Tuning a minibinder against the UPF0178 protein BA_3063

The starting design is a 74-residue minibinder that sets three helices against the UPF0178 protein BA_3063/GBAA_3063/BAS2849. All structures and effects on binding here are computed predictions, not measurements.

Target sequence: MKIYVDADACPVKDVIIFEATKAEIPVILVTSFSHYSNAEQPKGVETIYVDSGADAADYRIMQLAQKEDLIVTQDYGLASLALAKGCIVLHHKGYKYTNENIEQLLQTRYLSAMVRKSGKRTKGPKPFTAEDKEKFRALFKSMIAL

Starting binder: DEAMEAIRELLRLIVKLLLEPDIPEEKKRKQVRKYLRIIFTVLFMYLDEENGGGEDFEDFDEDDFFEFLRRDRQ

Modelled complex:
Amino acid sequence: MKIYVDADACPVKDVIIFEATKAEIPVILVTSFSHYSNAEQPKGVETIYVDSGADAADYRIMQLAQKEDLIVTQDYGLASLALAKGCIVLHHKGYKYTNENIEQLLQTRYLSAMVRKSGKRTKGPKPFTAEDKEKFRALFKSMIAL
Amino acid sequence: DEAMEAIRELLRLIVKLLLEPDIPEEKKRKQVRKYLRIIFTVLFMYLDEENGGGEDFEDFDEDDFFEFLRRDRQ
Repeated sequence: MKIYVDADACPVKDVIIFEATKAEIPVILVTSFSHYSNAEQPKGVETIYVDSGADAADYRIMQLAQKEDLIVTQDYGLASLALAKGCIVLHHKGYKYTNENIEQLLQTRYLSAMVRKSGKRTKGPKPFTAEDKEKFRALFKSMIAL
Repeated sequence: DEAMEAIRELLRLIVKLLLEPDIPEEKKRKQVRKYLRIIFTVLFMYLDEENGGGEDFEDFDEDDFFEFLRRDRQ
């Protein structure tokens, strides 16, 4: 198992690195050059830089990932491709993408892009919370269990 | 505009899926069917001004969506 992270917008990289290094599972962070960092990474963590572009990280991850590898992404398109390849796919807010929920997620993503907002609920992206991080930690540990 | 962009993205996903060497044919067929359902829904909404069900769509929140899915499975 290897872990691929769509790292540009991932707020749980520290959790992934800590738990995966403890489990001796390789981590590949895929990020754009606009987020270049000279920070050193632990042994077993590699960073792959790609050009800034909507598809560059997706393409690279799909090129490298194999069946039963783990992918962390917020991108429903990448998630749907990775699920079809047989990967374990997680969202940073502690949710697992599944073959059952992916179609609904894709529908909501693309249909909402077409239509004006309507008020079943208050608007606004929710900030990423410590509770979200702990939900991700628990899920991630269960997916990489010893 | 928005409809066309959604269709472009979904078509790109179909192409990426079909070109993947390591995805079994059965899984490719199942996933293409899912993408096509969404493409046709987008097209019908774009073409049908009177059936703009999108007025009922809310701003998307992933946490609420995953919570909704958990409830519906009971």

The binder's first helix runs from target Met114 and Tyr110 to Leu81, and the loop after it meets target Ala84 and Lys85. The second helix lies along target Leu106, Leu111 and Met114. After a long loop, the acidic third helix reaches target Tyr76, Lys93 and Tyr95. Every mutation below is in the binder, and each variant is built on and compared with the current lead, initially the starting design.

Glu58Asp gives no predicted change from the current lead. Neither acid holds a steady target contact from this loop position, so shortening the side chain probably has little to disturb. Glu58 stays.

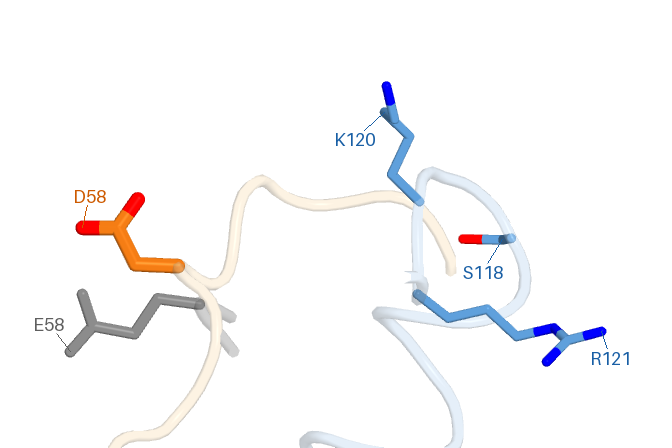
Glu58Asp, with the old side chain in gray, the new one in orange, and target Ser118, Lys120 and Arg121 in blue. Each close-up shows one of several predicted models, with close polar atoms joined by dashes; some don't hold up in repeat predictions, and the text doesn't count them.

When Glu9Leu and Thr41Trp are modeled together, the complex is greatly destabilized. In the first helix, Glu9 forms a salt bridge with target Arg109 and a hydrogen bond with Tyr110, while Thr41 in the second rests on target Leu111. The variant has no reliable placement and is dropped. Lost polar bonds or an oversized tryptophan could be responsible, but the two cannot be separated.

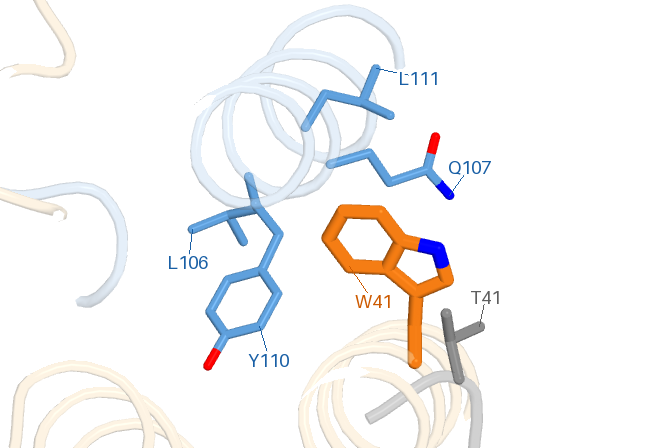
Thr41Trp with target Leu106, Gln107, Tyr110 and Leu111.

The variant carrying Lys16Met and Phe66Glu is predicted to bind more tightly than the current lead. Position 16 gives up a salt bridge to target Asp55, but methionine keeps target Leu81 and adds packing against Asp58, Tyr59 and Met62. Binder Arg12 now touches target Asp55 and pairs with Asp58. In the third helix, Phe66 leans on target Tyr95, whereas Glu66 hydrogen-bonds to target Tyr76 and forms a salt bridge with Lys93. Each change plausibly suits its surroundings, one partly greasy and the other polar, though neither can take sole credit. Both are carried forward.

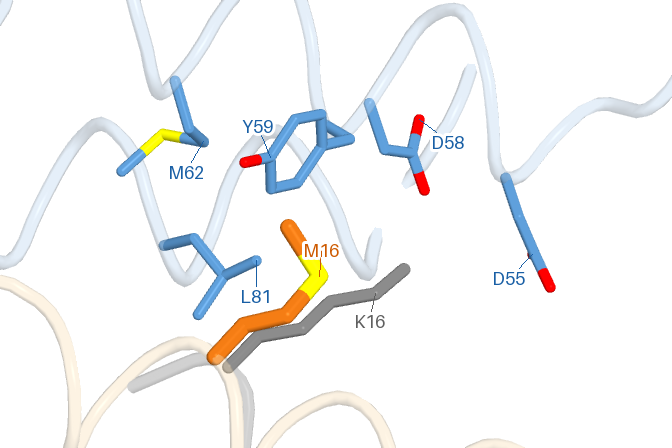
Lys16Met with target Asp55, Asp58, Tyr59, Met62 and Leu81.

Phe65Met brings no change in predicted binding. The phenylalanine in the third helix covers target Gln104, Leu105 and Thr108, while methionine reaches only Gln104. The wider contact apparently adds little, and the current lead stands.

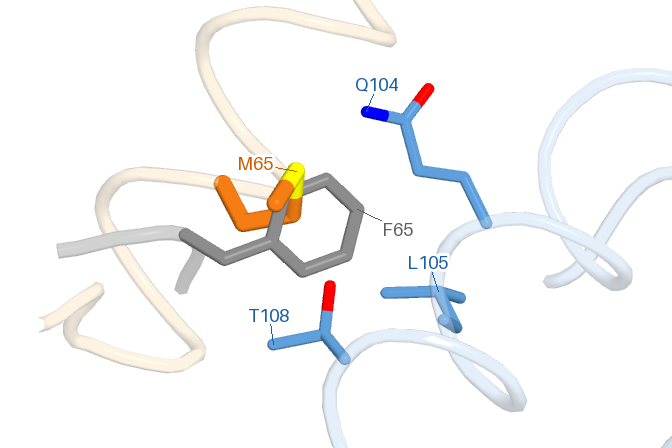
Phe65Met with target Gln104, Leu105 and Thr108.

Modeling Glu2Met with Leu17Tyr strongly destabilizes the complex. In the current lead, these first-helix residues touch target Ala113 and Leu81, respectively. The variant yields no trustworthy binding mode and is discarded. Tyrosine may be too bulky for the leucine-to-leucine contact, although Met2 could also contribute.

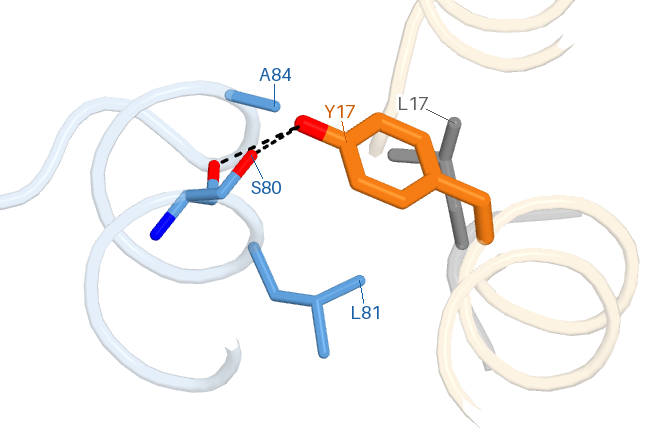
Leu17Tyr with target Ser80, Leu81 and Ala84.

The Phe60Val variant is expected to bind about as tightly as the current lead. This loop phenylalanine lies against target Val115, whereas valine only grazes target Thr108. The ring seems dispensable, but with no gain Phe60 stays.

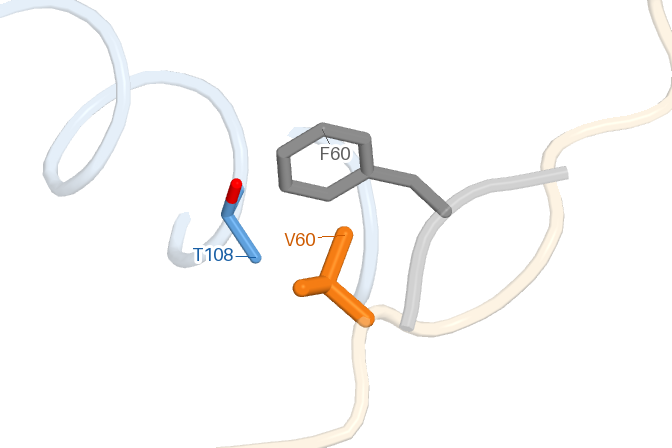
Phe60Val near target Thr108, with the old binder overlaid on the new pose.

Lys27Ala is a predicted improvement and joins the current lead. Both side chains merely brush target Ala84, so the contacts do not explain it. Alanine may favor the second helix, or removing a positive charge may help, but those are guesses.

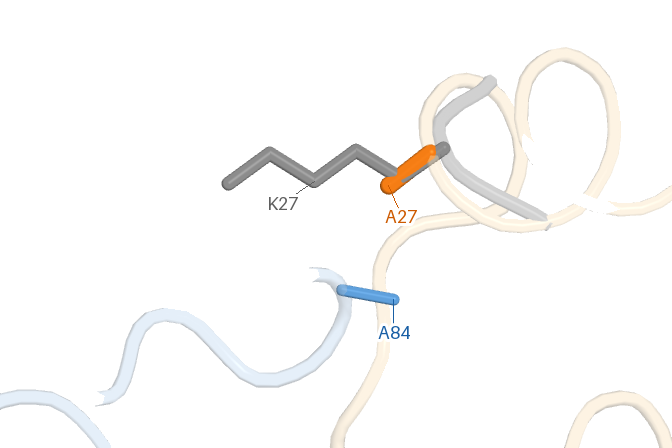
Lys27Ala near target Ala84.

When Gln31Thr and Lys34Met are modeled in the second helix, the complex is stabilized. Position 31 stays peripheral, trading faint contacts with target Ser80, Ile102 and Leu106 for a faint one with Ala84. Lys34 hydrogen-bonds to the backbone of target Asn99 and lies against Glu103. Methionine loses that bond but packs against target Ile102 and Leu106 as well as Glu103. Added hydrophobic burial is a reasonable explanation, though no variant isolates it. Both mutations are kept.

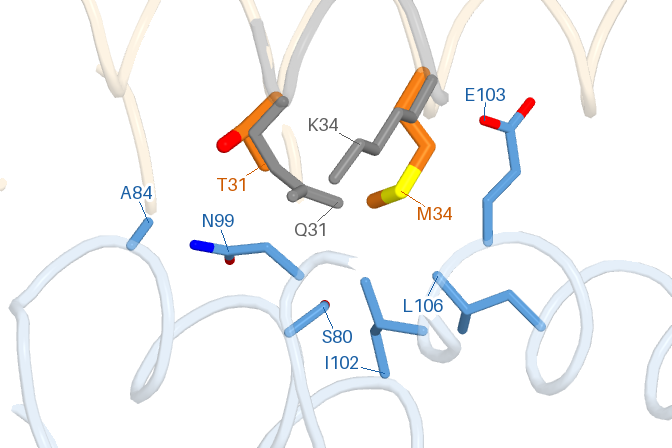
Gln31Thr and Lys34Met with target Ser80, Ala84, Asn99, Ile102, Glu103 and Leu106.

The variant with Glu9Asp and Phe60Met is predicted to bind about as well as the current lead. The shorter acid still rests on target Tyr110, and position 60 goes from skimming target Thr108 to skimming both it and Gln104. Little changes at either position, and neither mutation is kept.

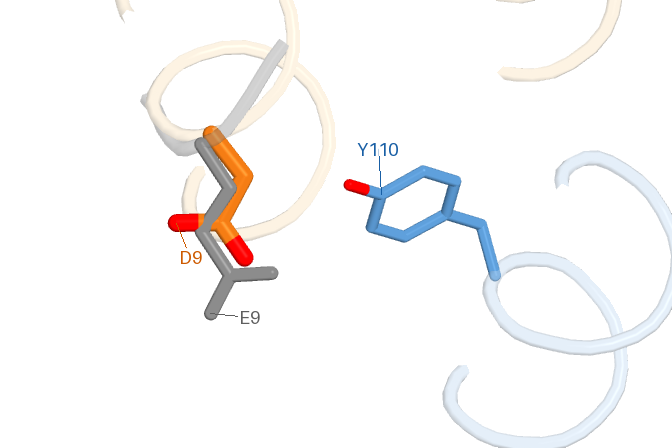
Glu9Asp beside target Tyr110.

Ala6Asp with Leu13Lys is a predicted regression. Position 6 still touches target Tyr110, but now puts a charge against the ring. Leu13 sits on target Gly77 and Leu81, while lysine leaves Leu81 to form salt bridges with target Asp55 and Asp58. Binder Arg12 loses its hold on those same acids, so the new bridges may only replace existing interactions at the cost of hydrophobic packing. Either mutation could be responsible, and both are dropped.

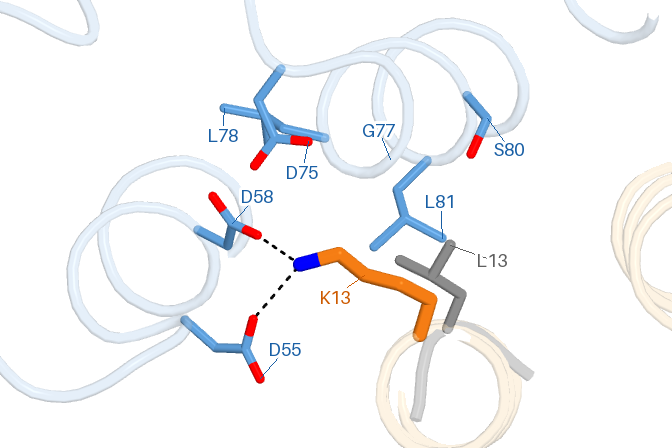
Leu13Lys with target Asp55, Asp58, Gly77 and Leu81.

With Tyr35Arg and Glu62Ser, the modeled complex is severely destabilized. Binder Tyr35 hydrogen-bonds to target Ser80 and packs against Leu106, while binder Glu62 hydrogen-bonds to target Tyr76 and touches Thr108. The variant cannot be placed with confidence and is rejected. Both original residues combine a polar bond with packing, which their replacements may be unable to reproduce.

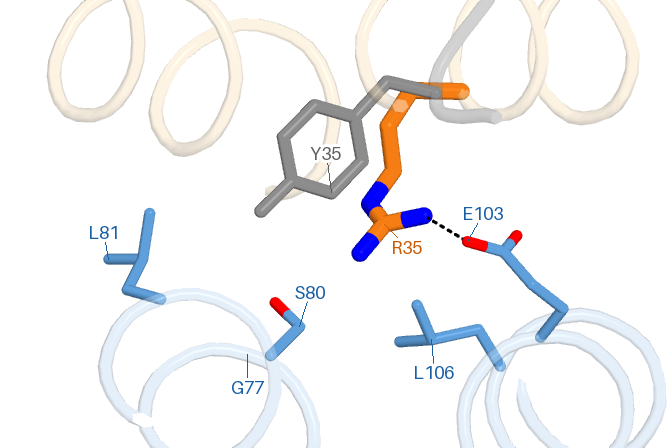
Tyr35Arg with target Gly77, Ser80, Leu81, Glu103 and Leu106.

The variant with Met16Gln and Phe60Trp roughly matches the current lead in predicted affinity. Glutamine loses target Asp58 but retains Tyr59 and Leu81, suggesting that a long polar side chain can also serve here. Tryptophan only brushes target Thr108 and Ser112, and binder Glu66 gains a hydrogen bond to target His91. The current lead is unchanged.

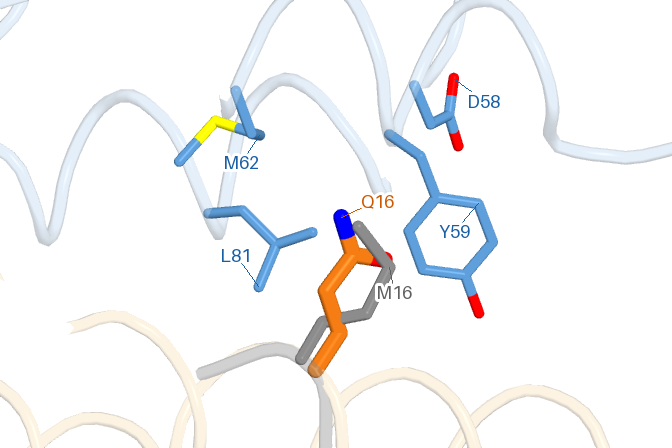
Met16Gln with target Asp58, Tyr59, Met62 and Leu81.

Leu10Lys is a step back in predicted binding and is not kept. Leucine packs against target Tyr110, whereas lysine turns to target Leu106. Binder Ala3 and Val42 shift from target Met114 to Tyr110, and binder Glu9 loses that ring. A charge in this hydrophobic patch appears to disturb how both helices sit.

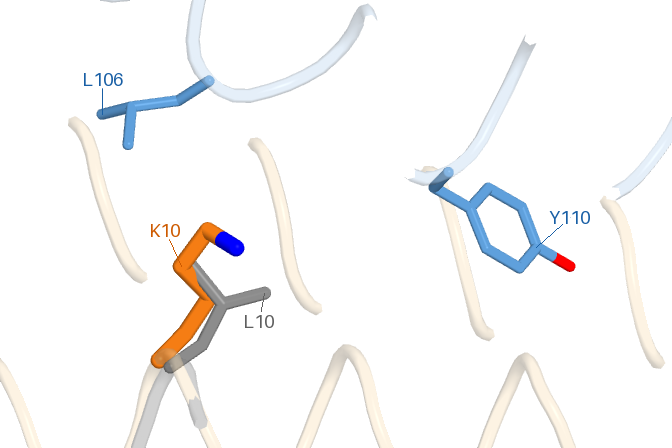
Leu10Lys with target Leu106 and Tyr110.

When Thr31Pro and Asp61Tyr are modeled, the complex is destabilized. Proline grazes target Ala84 just as threonine does, but may strain the second helix. In the loop, Tyr61 still touches target Lys123 but lacks the aspartate's salt bridge. Binder Leu17 also loses target Leu81, and binder Glu62 loses its hydrogen bond to target Tyr76. Either mutation could be the cause, and neither is kept.

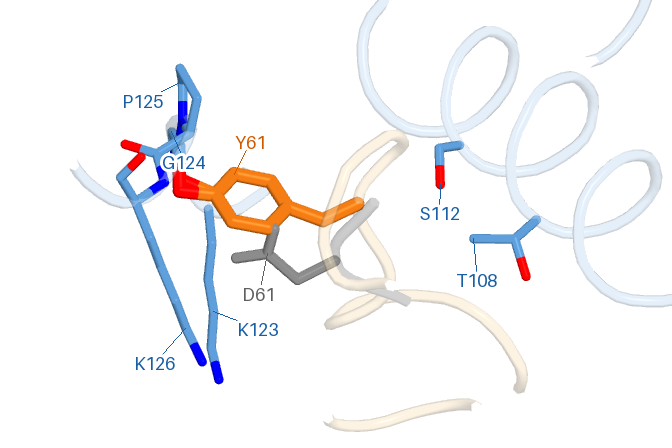
Asp61Tyr near target Lys123, Gly124, Pro125 and Lys126, with the old binder overlaid on the new pose.

The variant with Ile23Glu and Asp63Val is predicted to bind far less tightly than the current lead. Glu23 keeps the isoleucine's contacts with target Ala84 and Lys85, even adding a hydrogen bond to the Lys85 backbone. Val63 loses the aspartate's contact with target Lys126. Elsewhere, binder Leu17 and Glu62 let go of target Leu81 and Tyr76, and binder Glu66 comes near the like-charged target Asp132. Losing a hydrophobic residue at one end, an acid at the other, or both may unseat the binder. The pair is dropped.

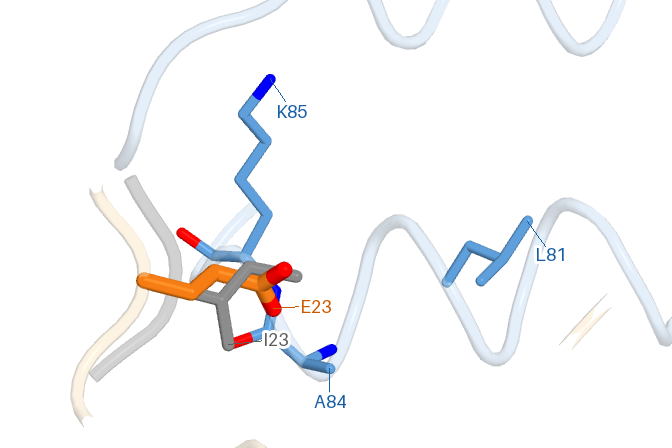
Ile23Glu with target Leu81, Ala84 and Lys85.

Asp56Val makes no predicted difference. Neither residue steadily engages the target from this loop position, which probably explains the tolerance. Asp56 stays.

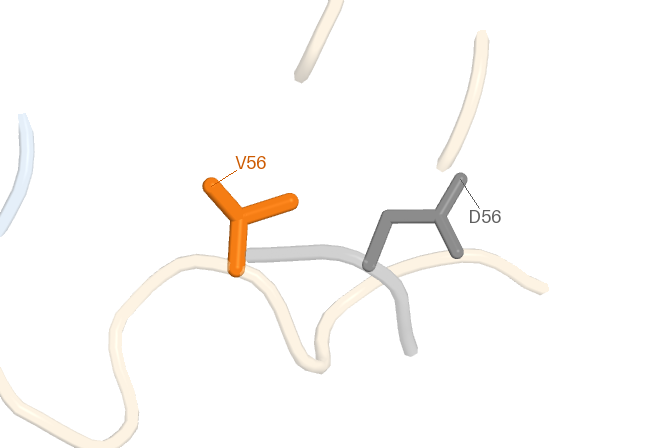
Asp56Val, with the old binder overlaid on the new pose and no target residue close enough to draw.

Modeling Met16Val with Ile23Gln greatly destabilizes the complex, so neither is kept. Valine retains target Tyr59 and Leu81 but not Asp58, and Gln23 retains target Ala84 but not Lys85. Binder Phe57 and Glu62 also lose target Leu111 and Tyr76, respectively. Gln16 shed the same contact as valine without evident harm, which casts suspicion on position 23. However, valine's short, branched shape is also less suited to a helix.

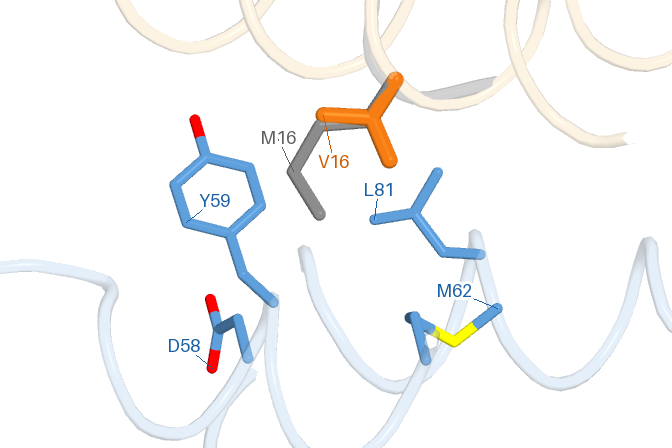
Met16Val with target Asp58, Tyr59, Met62 and Leu81.

The best design overall carries Lys16Met, Lys27Ala, Gln31Thr, Lys34Met and Phe66Glu. Its interface is modeled with confidence, and it is predicted to bind far better than the start.

Final binder: DEAMEAIRELLRLIVMLLLEPDIPEEAKRKTVRMYLRIIFTVLFMYLDEENGGGEDFEDFDEDDFEEFLRRDRQ

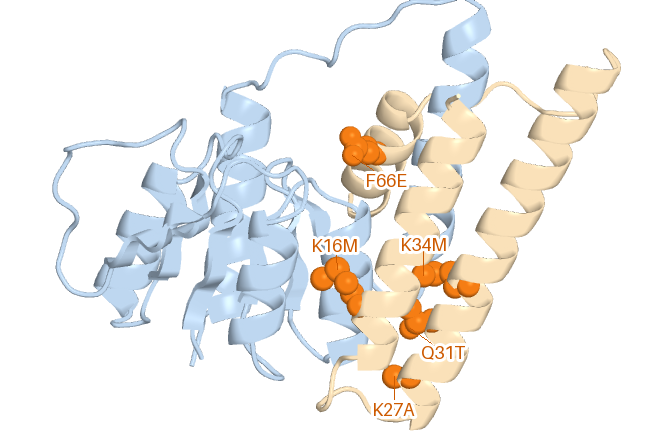
The whole final complex, with the target pale blue, the binder pale orange and the side chains that differ from the start as orange spheres.

For this target, the predictions favor a hydrophobic binder face: Leu10 on target Tyr110, Leu13 and Leu17 on target Leu81, and Ile23 against target Ala84 and Lys85. Long, uncharged side chains at binder positions 16 and 34 extend that face toward target Tyr59 and Ile102. The favored polar contacts are binder Tyr35 to target Ser80, glutamates at binder 62 and 66 around target Tyr76 and Lys93, aspartates at binder 61 and 63 near target Lys123 and Lys126, and binder Arg12 to target Asp55 and Asp58. Alanine is preferred to lysine at binder position 27, while positions 56, 58, 60 and 65 tolerate the changes tried without gain.

The predictions disfavor charge on the binder's hydrophobic face, shown most directly at position 10. Paired mutations also argue, less conclusively, against charges at 6 and 13, polar residues at 23, large aromatics at 17 or 41, proline at 31, and giving up Tyr35 or the acids at 61 to 63.